# Tuning a minibinder against a thioesterase

The target, a thioesterase from Alphaproteobacteria: MMAVRELTDSINSVSVIAGRRRKRAGFGKGVSMKLFTYGIDIGFRHCDPAGIVFYPRYFEMMNDAIEIFFRDVVKWPFSQMHAVDRRGIPAVSINLNFAAPGRLGDRLDWQMRVIRLGKSSAVIGHQAKIGDVDVLSGDTTIVHTDLDRMSALVWTDDVRTVLAHYCDDGEGD

The starting binder, where the mutations are made: MSKEEREQLLKRLEMQMKASEYFLKWLEKYSFNFSPKVLKSLEQIVKFHYKIVKEAYDYIKKNQ

Here is the predicted structure of the unmutated complex.
Amino acid sequence: MMAVRELTDSINSVSVIAGRRRKRAGFGKGVSMKLFTYGIDIGFRHCDPAGIVFYPRYFEMMNDAIEIFFRDVVKWPFSQMHAVDRRGIPAVSINLNFAAPGRLGDRLDWQMRVIRLGKSSAVIGHQAKIGDVDVLSGDTTIVHTDLDRMSALVWTDDVRTVLAHYCDDGEGD
Amino acid sequence: MSKEEREQLLKRLEMQMKASEYFLKWLEKYSFNFSPKVLKSLEQIVKFHYKIVKEAYDYIKKNQ
Repeated sequence: MMAVRELTDSINSVSVIAGRRRKRAGFGKGVSMKLFTYGIDIGFRHCDPAGIVFYPRYFEMMNDAIEIFFRDVVKWPFSQMHAVDRRGIPAVSINLNFAAPGRLGDRLDWQMRVIRLGKSSAVIGHQAKIGDVDVLSGDTTIVHTDLDRMSALVWTDDVRTVLAHYCDDGEGD
Repeated sequence: MSKEEREQLLKRLEMQMKASEYFLKWLEKYSFNFSPKVLKSLEQIVKFHYKIVKEAYDYIKKNQ
């Protein structure tokens, strides 16, 4: 039997596979590049009894961060998107890598940017930090989707324009 | 391992099992936020982890 301490620590890196992942070169930063930051106070509900964040809470935080970004920045809250417009942005790929533990009482700053913007999709980059310490990094691929047909839709011009402001090199594929 | 250390470890494992069960319910509630493939993968990862944690919990509980 694996030692329980080792088991708990060994799940610090989680990858959920939905396809190949590509990273863009990190140049092209002469133009305004926006970074969305969402703050989380780590409390008891996030942690095990040793005061360490239990890993599924990070997936919940990620989902919340994306929802809040769409609500506050894109101005397209999920309540309007899902219930009225019958559209969604389901995650089709999630990759998260955990570099350091989050602890009870820490302030986690969850940062997001658009790594790549497609016609119907976007790759959202995640970086979560406590002060200067990297806690988590990764990405989520979302697809603009018709919820009644479960088929991909091209981004509307308004949404694409907002997403492009968070993308360093825009649509430069 | 001291009795206190064993009890703390058992509480940690028990909370991980409960938090895993909560997360699986959360996934069901927010299923529209994930493709079927991602949902299945997340579910499988968490259920596998739960099984391992439960086996560890049962072992430690029996061995005092």

All structures and binding outcomes here are computed, with nothing measured.

## Along the two helices

Problem: Suppose someone swapped in K37R+E55L. Would that be an upgrade for binding?

Solution: No, the prediction is more of a wash, so the starting design remains the baseline. In the second helix, K37 only grazes target I17 and A18, while R37, E55 and L55 make no lasting contact. There is probably little here to lose.

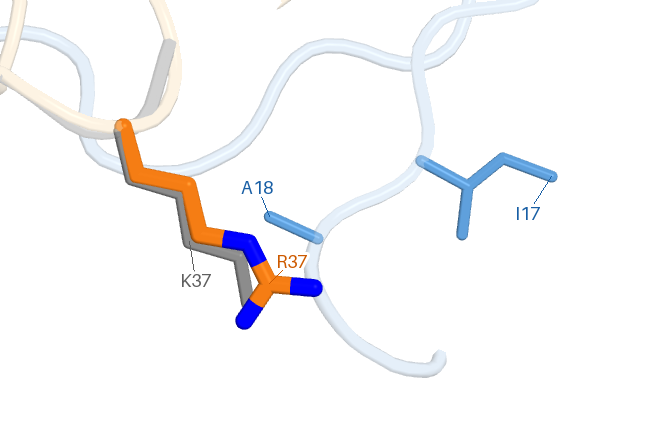
K37R near target I17 and A18, with the old side chain gray, the new one orange and target residues blue. Here and below, any dashes link polar atoms that lie close in one sampled model; the description keeps to bonds found in a majority of the models.

Problem: How does binding shift, if at all, with L42E?

Solution: It shifts sharply downward in the prediction, and the mutation is dropped. L42, in the second helix, rests against target V16 and F59. With glutamate, the complex cannot be placed reliably, probably because burying a charge against these oily side chains is costly.

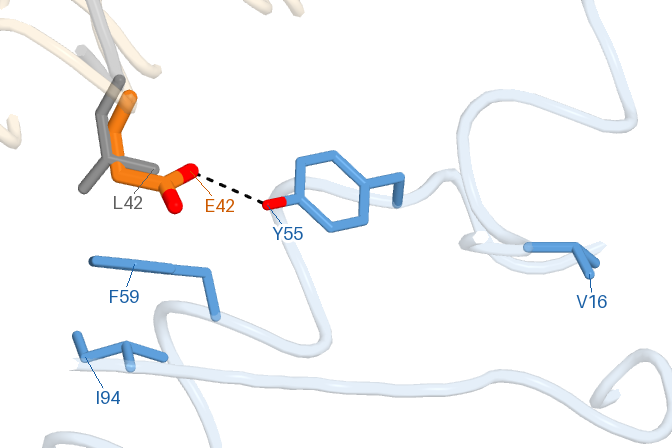
L42E with target V16, Y55, F59 and I94.

Problem: Is binding worse or better with F23L?

Solution: Far worse, as modelled, so F23 stays. Its ring reaches from the first helix to target P56, F59 and E60, and the leucine variant finds no convincing fit. Leucine is also hydrophobic, which suggests the ring's size or flat shape matters.

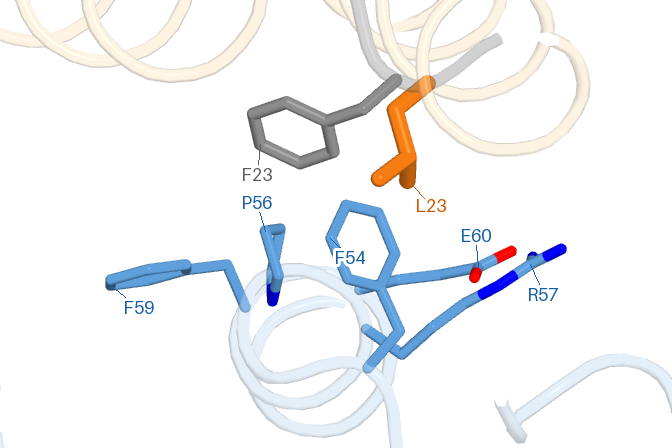
F23L with target F54, P56, R57, F59 and E60.

Problem: Does R12H+F23W enhance binding?

Solution: No, it greatly reduces predicted binding, and both are discarded. In the first helix, R12 forms a salt bridge with target D48 and touches target P49. Histidine is shorter and mostly uncharged, while tryptophan may crowd the space F23 fills. The variant's placement is uncertain, and either mutation could be responsible.

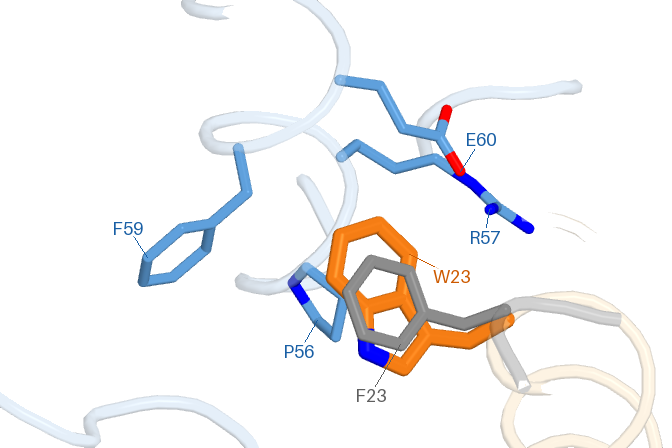
F23W with target P56, R57, F59 and E60.

Problem: Could V38R give the binder a tighter hold?

Solution: No, a much looser hold is expected, and the baseline stands. V38, early in the second helix, nestles against target V16, V92 and I94. Arginine yields no dependable complex, plausibly because it is too long and too charged for this hydrophobic patch.

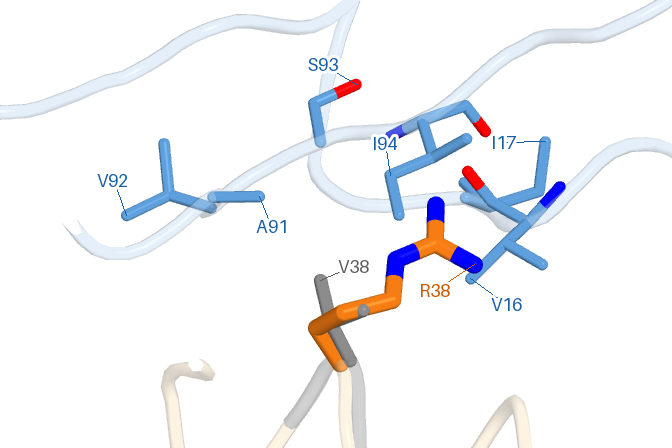
V38R laid onto the earlier design's pose, with target V16, V92 and I94.

## The end of the first helix

Problem: What verdict would you give Y30K?

Solution: Favourable; predicted binding goes up, and this becomes the baseline. Y30 only brushes target N63, whereas K30 forms a salt bridge with target E67. Binder N33 also gains a hydrogen bond to that glutamate, and binder F34 meets target A91. A flexible, positive side chain seems well matched to this acidic spot.

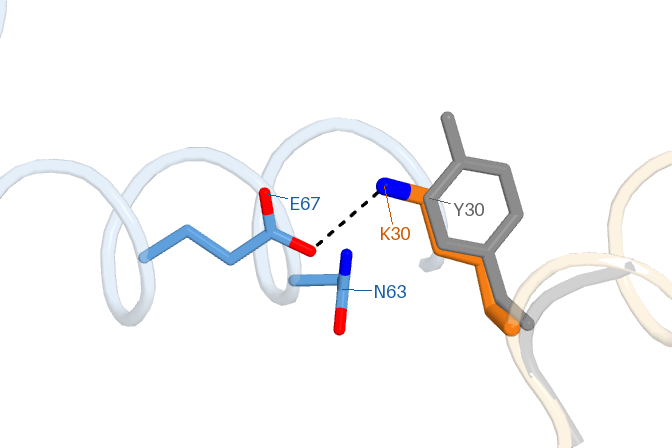
Y30K with target N63 and E67.

Problem: Suppose we swapped in W26H. Would that be an upgrade?

Solution: No, a large predicted downgrade, so W26 stays. Its broad ring lies against target E60 and N63, and the histidine variant has no trustworthy placement. A smaller, more polar ring probably covers too little of the target's helix.

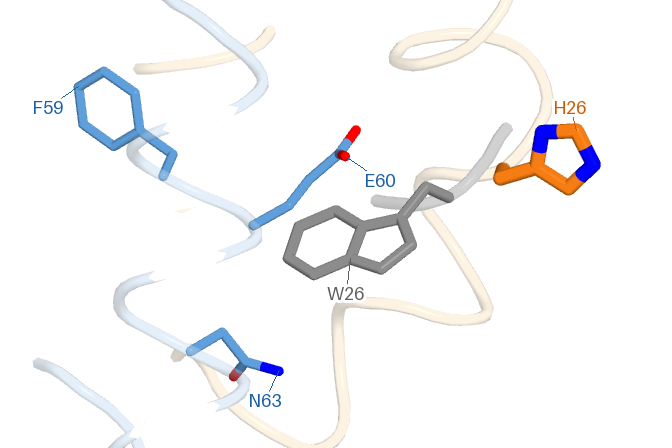
W26H laid onto the earlier design's pose, with target F59, E60 and N63.

## Facing the target's F54 to R57 stretch

Problem: Does binding shift with I45L?

Solution: It doesn't shift appreciably in the model, and the baseline keeps I45. Both side chains contact target Y55 from the second helix. They match in size and hydrophobicity, and the different branching appears unimportant.

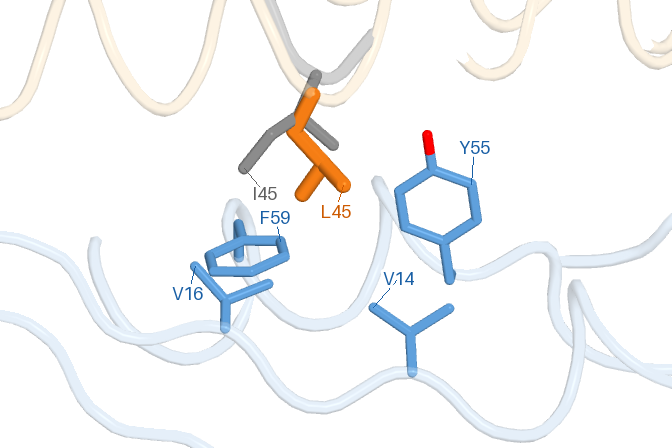
I45L with target V14, V16, Y55 and F59.

Problem: Is binding worse or better with A19G?

Solution: Better, by prediction, and G19 joins the baseline. A19, midway along the first helix, touches target F54; G19 instead makes a backbone hydrogen bond to target R57. Glycine usually destabilizes helices, but losing the methyl group may let that arginine approach.

Elsewhere, binder R12 gains a salt bridge with target D9, and binder I60 reaches target M1. Binder Y22 and I45 lose touch with target R57 and Y55, respectively.

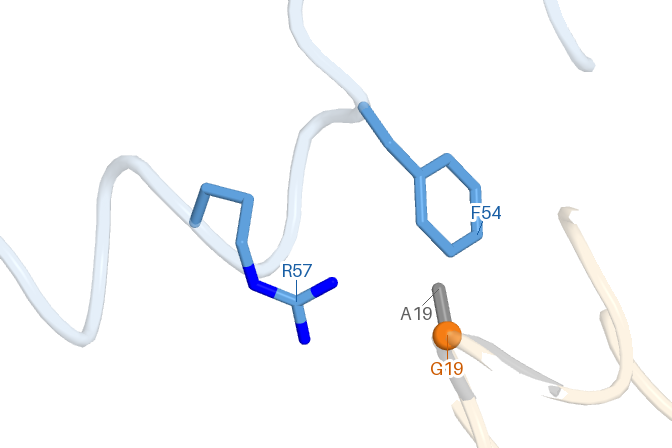
A19G with target F54 and R57.

## Around the binder's turn and the target's P49 loop

Problem: Does N33Q+V38F enhance binding?

Solution: No, computed binding falls steeply, and neither is kept. At the first helix's end, Q33 retains the backbone hydrogen bond to target A91 but loses N33's hydrogen bonds to target N63 and E67. F38 trades target V92 for target I11 and F59. The binder shifts, and its R12 loses the salt bridges to target D9 and D48. Extra bulk may unseat it, though the two mutations' effects cannot be separated.

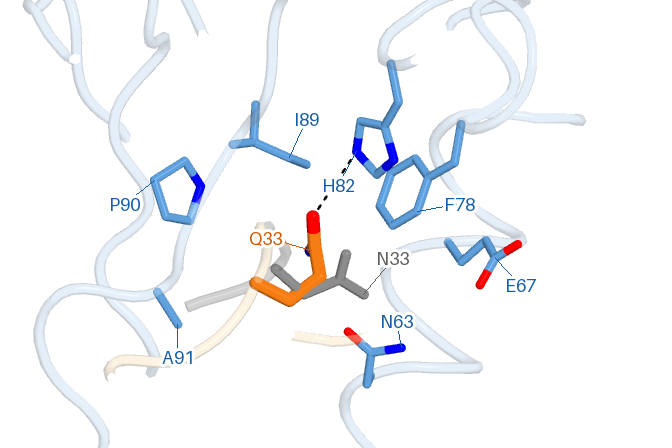
N33Q with target N63, E67, F78 and A91.

Problem: Could M15S+F32M give a tighter hold?

Solution: Yes, the modelled hold is tighter, and both enter the baseline. In the first helix, the smaller S15 preserves M15's contact with target P49, while flexible M32 meets target H82 where F32 met target L147. Binder V53 and A56 pick up target I11 and L7, although the R12 bridge to target D9 and the I60 contact with target M1 disappear. The second helix may sit better, but neither mutation can be credited alone.

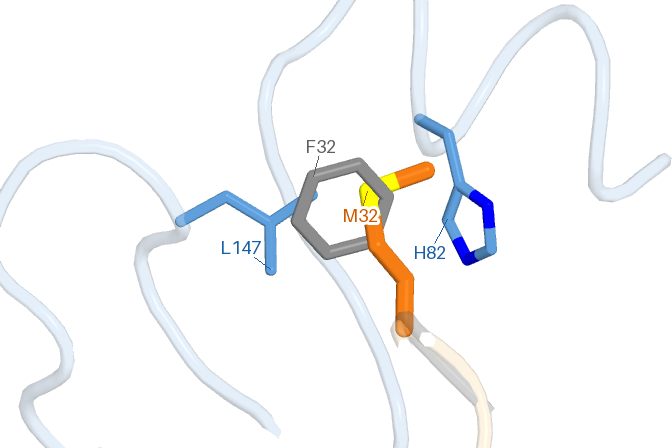
F32M with target H82 and L147.

Problem: What is your verdict on Q16H?

Solution: Unfavourable; predicted binding drops a long way, so Q16 stays. This first-helix glutamine touches target F54, and histidine adds target D48 and P49. However, binder R12 loses its salt bridge to target D48, and binder S15 leaves target P49. The ring seems to intrude on its neighbours, costing more than its new contacts repay.

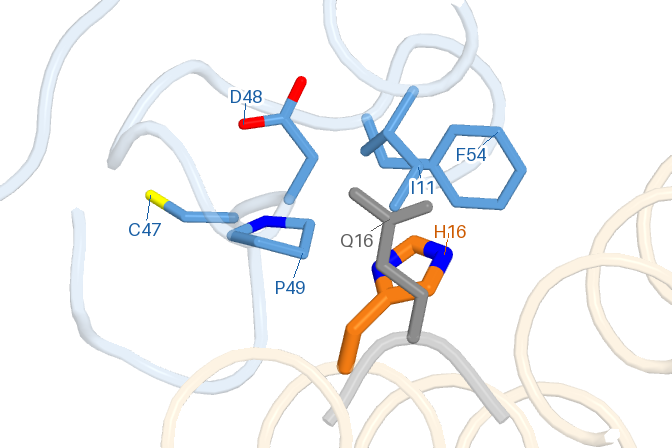
Q16H with target D48, P49 and F54.

Problem: Suppose someone tried F34L. Would that be an upgrade?

Solution: No, a major downgrade is predicted, and it is set aside. From the loop between the helices, F34 presses against target N63 and I94, whereas leucine merely skims target P90, A91 and I94. Binder K30 and N33 also lose their bonds to target E67, suggesting that the ring braces this whole corner.

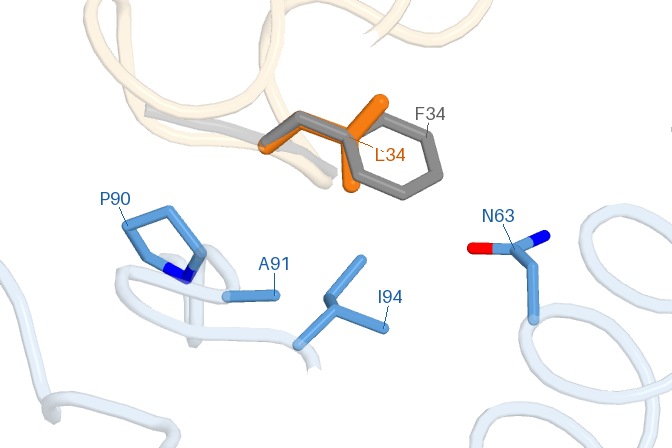
F34L with target N63, P90, A91 and I94.

## The binder's two ends and its turn

Problem: How does binding shift, if at all, with L9Y?

Solution: Predicted binding stays about level, leaving the baseline unchanged. L9, early in the first helix, touches target V4, but tyrosine finds no stable partner. Binder V53, A56 and I60 also lose contact with the target's first helix. These losses don't explain the flat result, unless this edge contributes little.

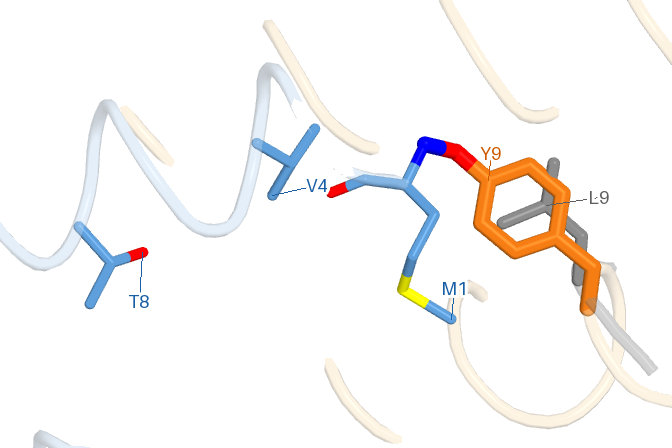
L9Y with target M1, V4 and T8.

Problem: Is binding worse or better with E55D?

Solution: Neither, according to the prediction, so E55 stays. It scarcely reaches target M1, and the shorter aspartate makes no persistent contact. Binder R12 regains target D9, while binder V53 and A56 lose or change partners. As the earlier leucine also suggested, position 55 seems peripheral.

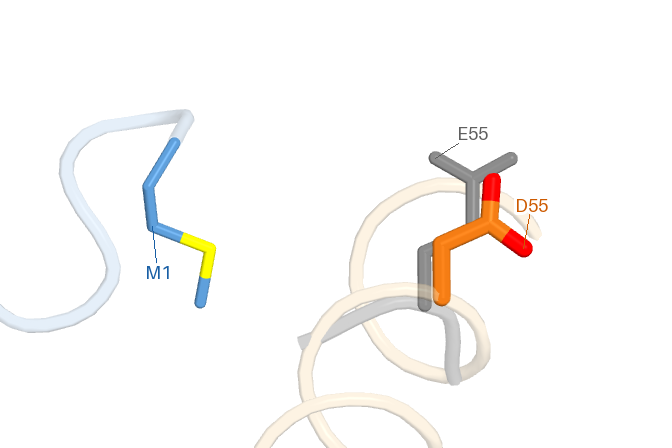
E55D with target M1.

Problem: Does N33Y+V38M enhance binding?

Solution: No, it reduces predicted binding, and both are dropped. Y33 lies against target N63, F78 and H82 but lacks asparagine's side-chain hydrogen bonds. M38 exchanges target V92 for target A18 and S93, and binder K30 loses its salt bridge to target E67. Larger residues again appear to disturb the turn, though neither can be blamed alone.

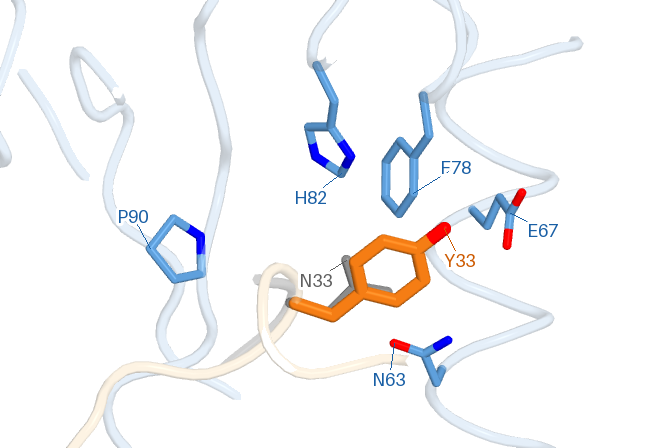
N33Y with target N63, E67, F78 and H82.

## What this target wants

The best design carries M15S+A19G+Y30K+F32M. It has a confidently modelled interface and is predicted to bind far better than the start.

Final sequence: MSKEEREQLLKRLESQMKGSEYFLKWLEKKSMNFSPKVLKSLEQIVKFHYKIVKEAYDYIKKNQ

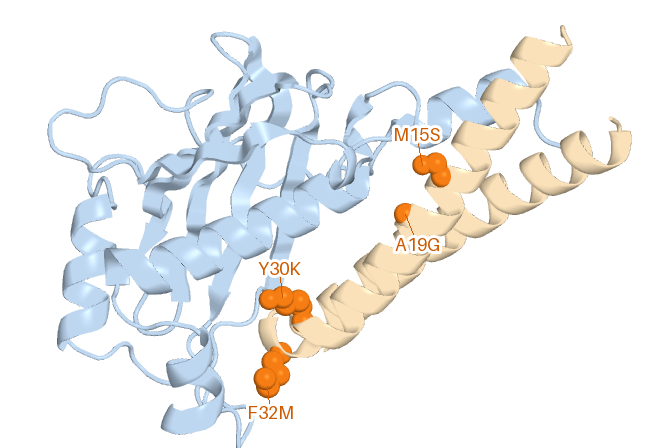
The final complex, with the target pale blue, the binder pale orange and side chains that differ from the start as orange spheres.

The predictions favor an aromatic core of binder F23, W26 and F34 against the target's P56 to N63 helix and I94. Beside it, they favor compact, hydrophobic V38 and L42 facing target V92, I94 and F59.

Around that core, they favor binder K30 and N33 bonding to target E67, and R12 pairing with target D48, with Q16 alongside. Glycine at binder position 19 appears to leave room for target R57, and S15 with M32 is favored as a pair. Binder positions 9, 37, 45 and 55 tolerate the substitutions tried.

The predictions argue against shrinking the core rings, putting charge at binder positions 38 or 42, or enlarging 33 and 38 together. They also disfavor adding contacts at the expense of the salt bridges to target D48 and E67.